# A minibinder against PqqD

The target is the pyrroloquinoline quinone biosynthesis protein PqqD from the Bacteroidota/Chlorobiota group, or possibly one domain of it. The site takes in its N-terminal segment, an exposed strand and neighboring helices. The binder has 79 residues. All structures and effects on binding described here are estimates from structure prediction, not measurements.

Target sequence: MKINKDTNFLELIPKRKVGIEKTEDNKVKLLIPRFKNKLAQKYLIPKFQSKHIEAKLDEYGSTCITLSNGERNIYEIAKIMKEQFGEKIEPVYERVSKYFGMMHSKGFVELIEKEEN

Starting binder: QQYIPFDDEEEEEVEVEVELDDGTVITVTASISKHPGKPPAVVRDKNGNLYIAFLQDTPKKNSNGKKIYRAIAFRIKLN

Predicted complex (target, then binder):
């Protein structure tokens, strides 16, 4: 395990890398490109097939992703999650951090480091 | 159409061996998802410090034949 002693994960700022669409149940779908390469996108998608794969999120994930517009770090998002959902989401900092780690690994968010003073 | 849950309901806590940058191998406790892919794990060190770790498989094994994981980790620190 490589330990990055200087970086606190809670200070990273998540920003969506994919489009989102609000569903009728107030949840969110991710709009995931089928191909990452522009050339493959142009030539491999049939005329009648969507350019995106849709991935539906649950209530917690939808709330996290809605807040991931590059304005809030993970600490701030977790606080909002606790205010909205109460004890059911504890341990909120671990759970939200794990979620953003997963979403980053899947390529759905970037995690932005704030400039040092 | 796919579905991405907030929680991974099929996690288990295991002890894993990881290799540090200096070649040292340490043992940490990790919550490993049974789902495919590379989900991160929350791990604790001996002092109780909390990290989010992105574990990756390696071809290496310890003397008991168990996998040695490599990871990039970030601390999770509350004020």
């Amino acid at each position: 395990m490589k330990i990055n002693k200087d970086t606190n994960f809670l200070e990273l700022i998540p920003k969506r890398k994919v489009g989102i669409e609000k569903t009728e149940d107030n949840k969110v779908k991710l709009l995931i490109p089928r191909f990452k390469n522009k050339l493959a996108q142009k030539y491999l998608i049939p005329k009648f097939q969507s350019k995106h794969i849709e991935a539906k999120l649950d209530e917690y994930g939808s709330t996290c992703i809605t807040l991931s517009n590059g304005e809030r770090n993970i600490y701030e998002i977790a606080k909002i999650m606790k205010e909205q959902f109460g004890e059911k989401i504890e341990p909120v900092y671990e759970r939200v951090s794990k979620y953003f780690g997963m979403m980053h690994s899947k390529g759905f968010v970037e995690l932005i480091e704030k400039e040092e003073n | 159409q796919q579905y991405i849950p907030f929680d991974d309901e099929e996690e288990e806590e295991v002890e894993v061996e990881v290799e540090l940058d200096d070649g040292t191998v340490i043992t940490v406790t990790a919550s490993i998802s049974k789902h495919p892919g590379k989900p991160p794990a929350v791990v604790r060190d001996k002092n109780g410090n909390l990290y989010i770790a992105f574990l990756q498989d390696t071809p290496k094994k310890n003397s008991n034949g168990k996998k040695i994981y490599r990871a990039i980790a970030f601390r999770i620190k509350l004020n």

The binder's N-terminal tail runs along target residues Ile53 to Asp58, while its sheet and C-terminal end face the region around target Phe9 and the helix bearing Glu94 and Lys98. Each step modifies the parent, meaning the best design so far. Changes always refer to binder residues.

## The sheet face and the two ends

Step 1, Phe54Ile + Ile76Ala, makes predicted binding much weaker, and the starting design remains the parent. Binder Phe54 rests against target Phe9 and Gly101, whereas the smaller isoleucine makes no consistent contact. Binder Ile76 sits against target Leu10, but alanine only grazes Asn8, Phe9 and Leu10. The backbone hydrogen bond from binder Arg75 to target Thr7 also goes. Thinning this hydrophobic patch is the likely cost, though the two changes cannot be separated.

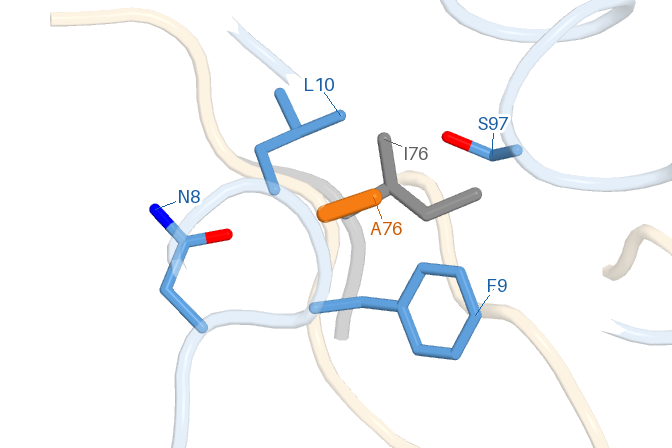
Ile76Ala beside target Asn8, Phe9, Leu10 and Ser97, with the old side chain gray, the new one orange and target residues blue. Dashes in these pictures mark polar contacts in a single prediction; the description keeps to bonds found in a majority of the models.

With Phe6Asp + Ala73Gln in step 2, predicted binding is much weaker, and the pair is dropped. In the parent, the ring of binder Phe6 lies among target Tyr60, Ile89, Arg95, Val96 and Tyr99, and its backbone hydrogen-bonds to Asp58. Binder Ala73 only brushes target Ile3 and Asn4. The variant cannot be placed reliably, so its contacts are unknown. A short, charged aspartate would suit that largely nonpolar pocket poorly, but Gln73 may contribute too.

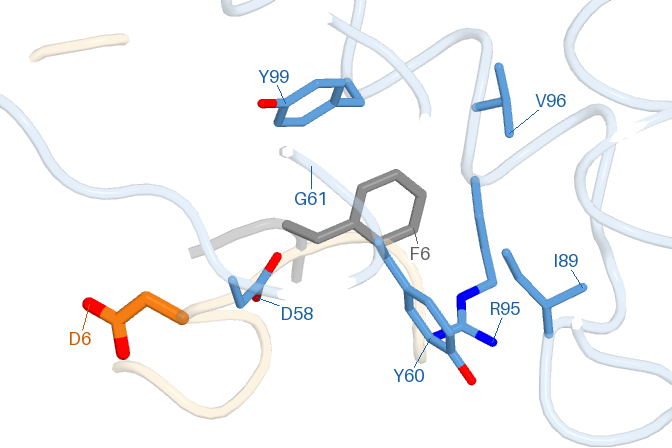
Phe6Asp, with the variant laid onto the parent's pose, among target Asp58, Tyr60, Ile89, Arg95, Val96 and Tyr99.

Step 3 tries Phe6Tyr + Leu78Met; predicted binding is about the same, and the parent stays. Tyrosine occupies the same target pocket, trading Ile89 for Gly61, Cys64 and Met81 and adding a hydrogen bond to the Val96 backbone. Near the binder's C terminus, Met78 keeps leucine's contacts with target Leu10 and Tyr93 but loses Tyr75. Both changes preserve the character of the side chain, which may be why they are tolerated.

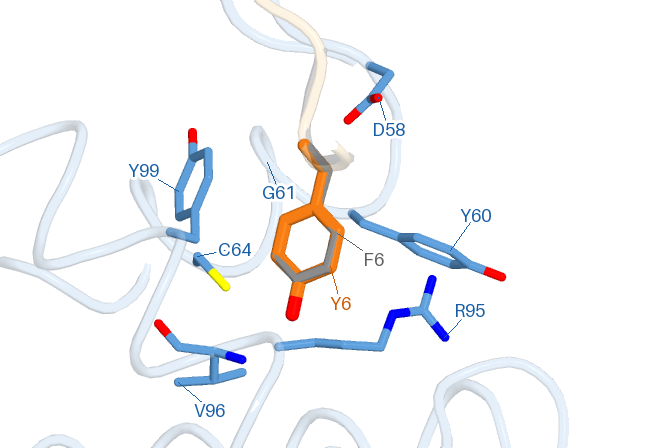
Phe6Tyr among target Asp58, Tyr60, Cys64, Arg95, Val96 and Tyr99.

Gln1Met, in step 4, leaves predicted binding essentially unchanged and is not kept. The binder's first residue lies against target Glu54, and methionine reaches Lys56 as well. Elsewhere, binder Phe74 and Arg75 lose touch with target Thr7. Extra nonpolar contact at the tip of the tail seems to be worth little.

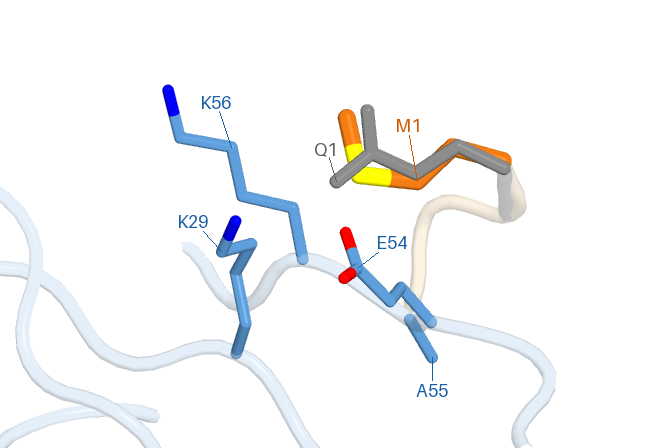
Gln1Met near target Lys29, Glu54, Ala55 and Lys56.

## Facing the Glu94 to Met102 helix

In step 5, Pro40Ala gives stronger predicted binding and becomes the parent. Proline, in the binder's third strand, contacts target Gly101 and Met102; alanine touches only Gly101. Binder Phe54 gains target Met1 and binder Ile76 gains Ser97, while binder Phe74 loses Thr7 and Phe9, and binder Arg75 loses its bond to Thr7. The contacts alone do not explain the gain. Alanine may let the sheet settle better against the helix, since it is smaller and restores the backbone NH that proline lacks.

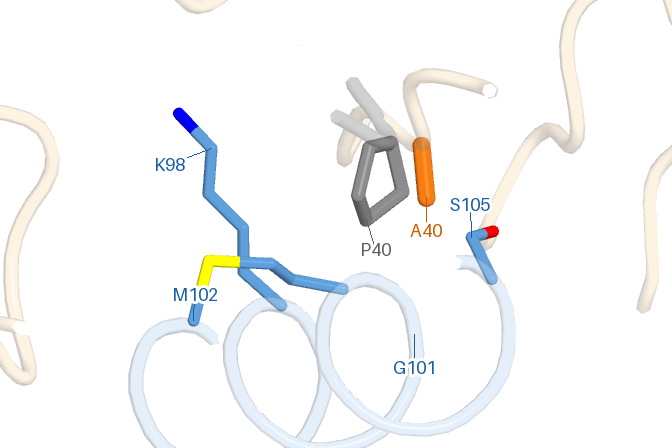
Pro40Ala facing target Lys98, Gly101, Met102 and Ser105.

Predicted binding is weaker with Leu20Gln + Leu50Asn in step 6, so the pair is discarded. Binder Leu20, in the first strand, skims target Lys5, and glutamine finds no stable partner. In the fourth strand, Asn50 replaces leucine's packing against target Glu94 with a hydrogen bond. Contacts also shift around target Met1 and Ile3. An exposed hydrogen bond competes with water and may not repay the lost packing, although either leucine could also be supporting the binder's fold.

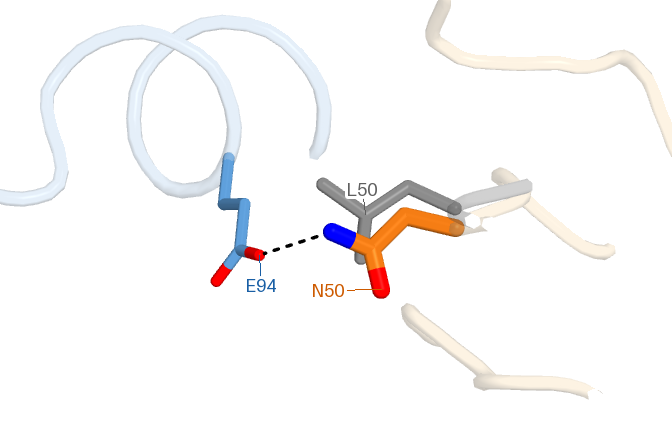
Leu50Asn beside target Glu94.

## The tail along the target's strand

Step 7, Gln1His, makes no appreciable difference to predicted binding and is not carried forward. Histidine keeps the contact with target Glu54 and adds a hydrogen bond to it. As with methionine, an added interaction at this probably mobile end brings no evident benefit.

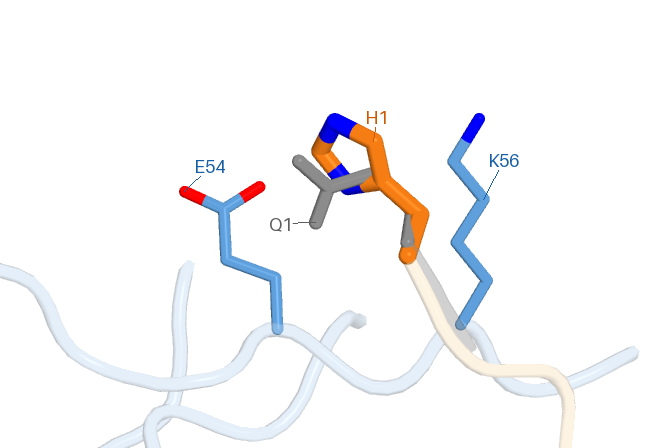
Gln1His beside target Glu54 and Lys56.

Ile4Trp + Ala73Glu, in step 8, results in much weaker predicted binding, and the parent is retained. Binder Ile4 nestles among target Ala55, Leu57 and Phe108. Tryptophan keeps the backbone bond to Lys56 and the Phe108 contact, but leaves Ala55 and Leu57 for Met102 and Lys106. Binder Glu73 touches target Met1, where alanine had no regular partner. Farther away, the salt bridges from binder Asp8 to target Lys98 and from binder Arg44 to target Glu94 disappear, as does binder Leu50's contact with Glu94. The large ring may be displacing the binder, but an effect of the new charge cannot be excluded.

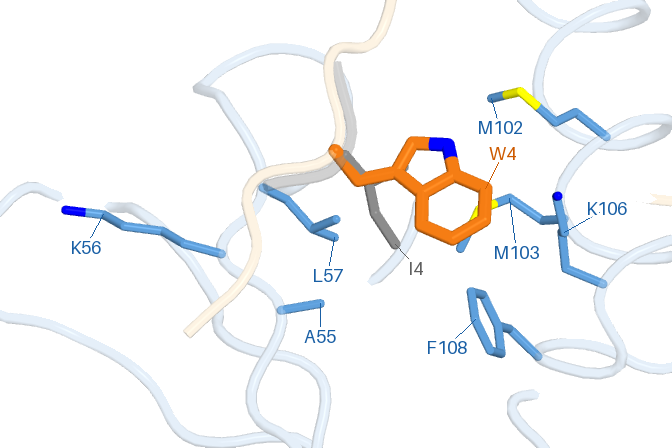
Ile4Trp among target Ala55, Leu57, Met102, Lys106 and Phe108.

After Gln2Ile in step 9, predicted binding holds level, and the change is set aside. Like glutamine, isoleucine lies against target Ile53 and Ala55 and forms backbone hydrogen bonds with Glu54 and Lys56, though binder Gln1 loses its Glu54 contact. Pairing of this kind uses main-chain atoms, so the side chain is probably secondary.

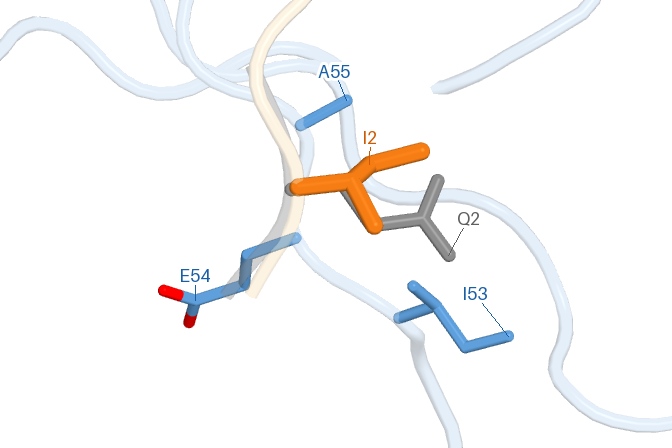
Gln2Ile alongside target Ile53, Glu54 and Ala55.

Step 10 combines Gln2Glu + Arg44Lys, with no real shift in predicted binding and no new parent. Binder Glu2 keeps the backbone pairing and target Ala55 but loses Ile53, and binder Tyr3 gains a hydrogen bond to target Asp58. In the third strand, the shorter Lys44 hardly reaches target Glu94, with which arginine forms a salt bridge. That bridge appears dispensable, unless the gain in the tail offsets it.

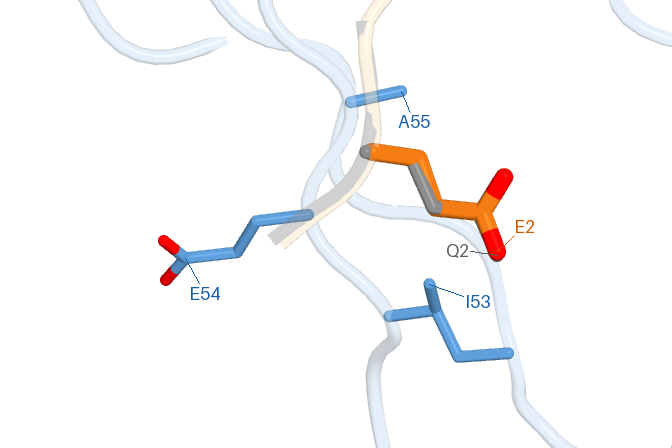
Gln2Glu alongside target Ile53, Glu54 and Ala55.

## Around the target's N-terminal segment

Leu78Glu, in step 11, leaves predicted binding much as it was and is not adopted. Leucine contacts target Leu10, Tyr75 and Tyr93, while glutamate keeps only Tyr93. Binder Asp21 also comes close to the like-charged target Asp6. Despite its nonpolar neighbors, position 78 seems to lie at a forgiving edge of the interface, where a charge can stay in water.

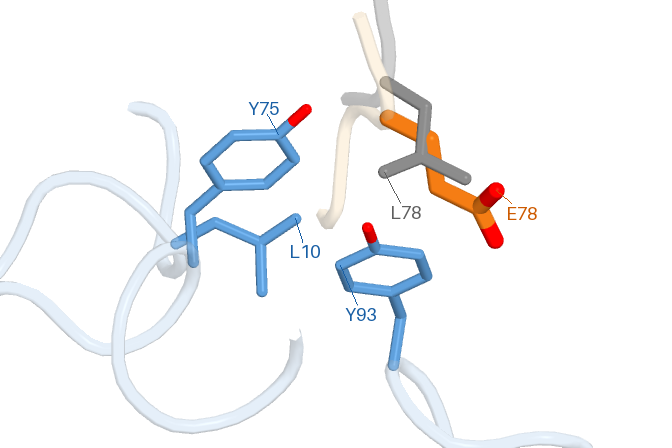
Leu78Glu near target Leu10, Tyr75 and Tyr93.

For Phe74Arg in step 12, predicted binding is again comparable, so the parent stands. Phenylalanine, in the binder's sixth strand, now lies against target Ile3, Asn4 and Lys5. Arginine makes only glancing contact with Lys5 and Thr7, and binder Phe54 loses target Met1. The ring's partners vary from one prediction to the next, suggesting that it is loosely seated and contributes little.

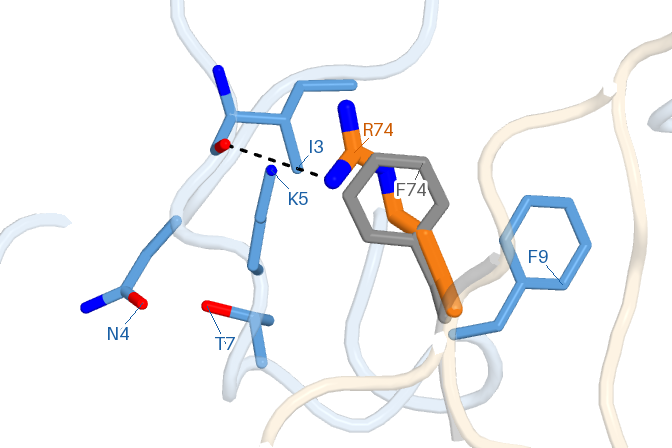
Phe74Arg near target Ile3, Asn4, Lys5, Thr7 and Phe9.

Step 13, Ile52Val + Ile76Val, has little effect on predicted binding and is not kept. Binder Val52 retains target Phe9 and picks up Ser97, while binder Val76 retains Leu10 and gives up Ser97. Binder Phe74 also reaches target Met1 and Phe9. Valine is branched and hydrophobic like isoleucine, and appears large enough to keep this patch covered.

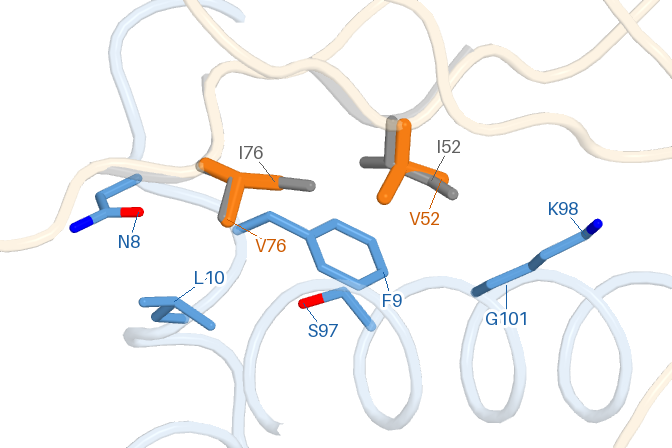
Ile76Val and Ile52Val near target Phe9, Leu10, Ser97 and Gly101.

With Asp21Pro in step 14, predicted binding is stronger, and this design takes over as the parent. Aspartate, in a binder loop, scarcely meets target Lys5, whereas proline sits against it. The change also removes a negative charge that approaches target Asp6 in some variants. Closer packing, less repulsion and a stiffer loop are all plausible contributors.

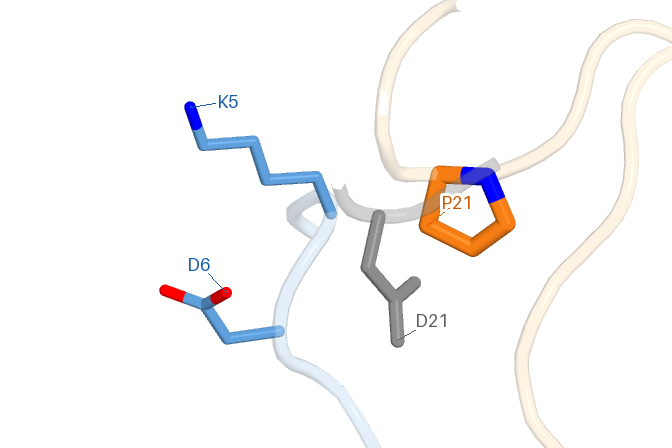
Asp21Pro beside target Lys5 and Asp6.

## The tail and the last strand

In step 15, Gln2His keeps predicted binding at the parent's level and is left behind. Histidine preserves the contacts with target Ile53 and Ala55 and the backbone bonds to Glu54 and Lys56, while binder Gln1 loses Glu54. As with isoleucine and glutamate, an intact backbone pairing seems to be enough.

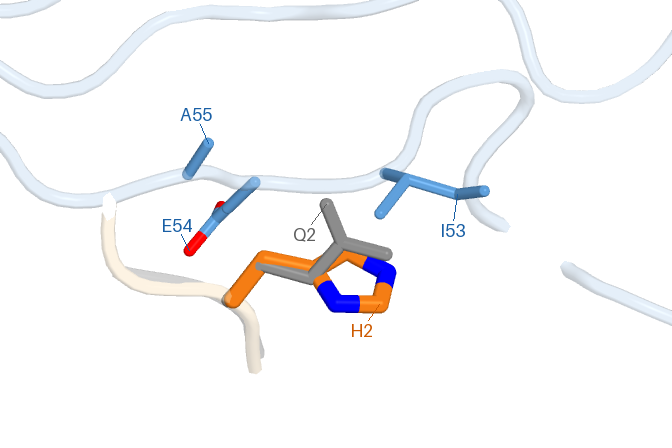
Gln2His alongside target Ile53, Glu54 and Ala55.

Lys77Asn, in step 16, is neutral for predicted binding, and the parent is unchanged. Either residue hydrogen-bonds to target Asn8 through the binder's backbone, which probably explains the tolerance. Binder Phe74 gains target Met1 and Lys5, while binder Pro21 loses Lys5, so the benefit of that proline may not rest on this contact alone.

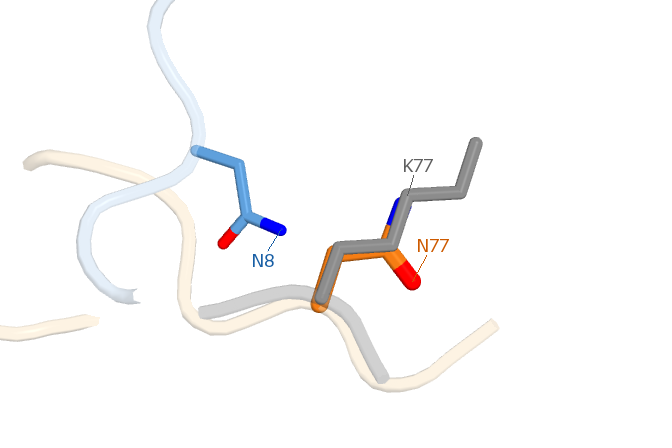
Lys77Asn beside target Asn8.

Step 17, Asp8Pro + Phe74Leu, yields stronger predicted binding, and both changes pass into the parent. In the tail, Pro8 gives up aspartate's salt bridge and only brushes target Lys98. Binder Phe74 touches just target Ile3 in the preceding design, whereas leucine fits among Met1, Ile3, Thr7 and Phe9. Binder Ile52 also gains target Gly101. Leucine may suit this recess better than a flat ring, and proline may steady the tail, but neither is tested alone.

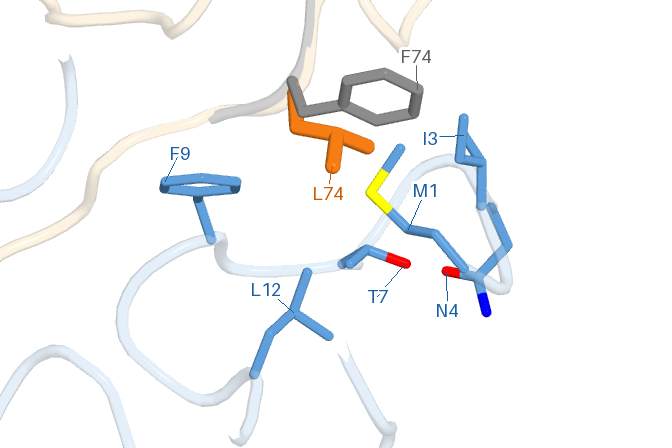
Phe74Leu among target Met1, Ile3, Thr7, Phe9 and Leu12.

With Gln1Gly + Phe6Lys in step 18, predicted binding is much weaker, and the pair is dropped. Binder Gly1 loses target Glu54 and only grazes Lys56. Binder Lys6 keeps target Tyr60 but loses the rest of the pocket and the backbone bond to Asp58. Binder Gln2 also loses its pairing with the target's strand. Together with step 2, this suggests that charge at position 6 unseats the tail, although the flexible glycine could share the blame.

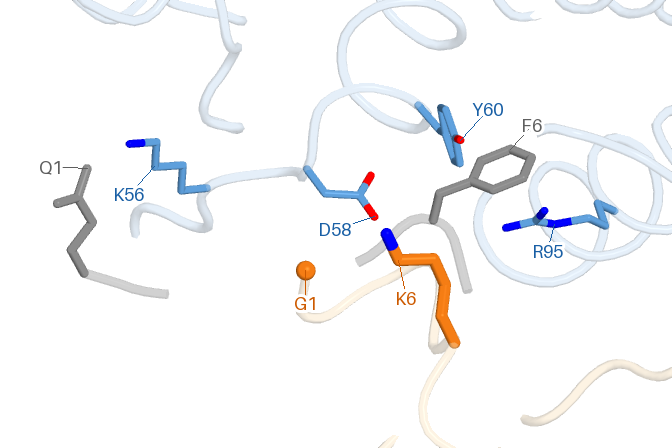
Phe6Lys and Gln1Gly near target Lys56, Asp58, Tyr60 and Arg95, with the parent laid onto the variant's pose.

## The resulting complex

The best design is the one from step 17, carrying Asp8Pro + Asp21Pro + Pro40Ala + Phe74Leu. Its predicted binding is much stronger than that of the starting design, and its interface is modelled with confidence.

Final binder: QQYIPFDPEEEEEVEVEVELPDGTVITVTASISKHPGKPAAVVRDKNGNLYIAFLQDTPKKNSNGKKIYRAIALRIKLN

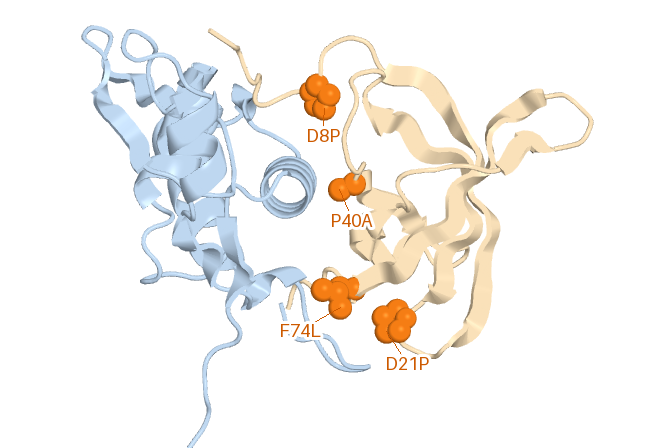
The final complex, with the target pale blue, the binder pale orange and the side chains that differ from the start shown as orange spheres.

## What PqqD wants from a binder

The predictions favor a tail that pairs with the backbone of target Glu54 and Lys56, with a medium-sized hydrophobic residue at binder position 4 and an aromatic one at position 6, in the pocket lined by target Tyr60, Val96 and Tyr99. They also favor a hydrophobic face over target Phe9, Leu10 and Gly101, with phenylalanine at binder position 54 and isoleucine or valine at 52 and 76. Alanine at binder position 40 and proline at 21 each improve predicted binding, as do Pro8 and Leu74 together.

Binder positions 1, 2, 77 and 78 accept some variety, and added hydrogen bonds bring no clear gain. The changes to avoid are charge at position 6, tryptophan at 4, shrinking 54 and 76 together, and making 20 and 50 polar together. Each of these warnings comes from paired changes, so the responsibility of any single residue remains an inference.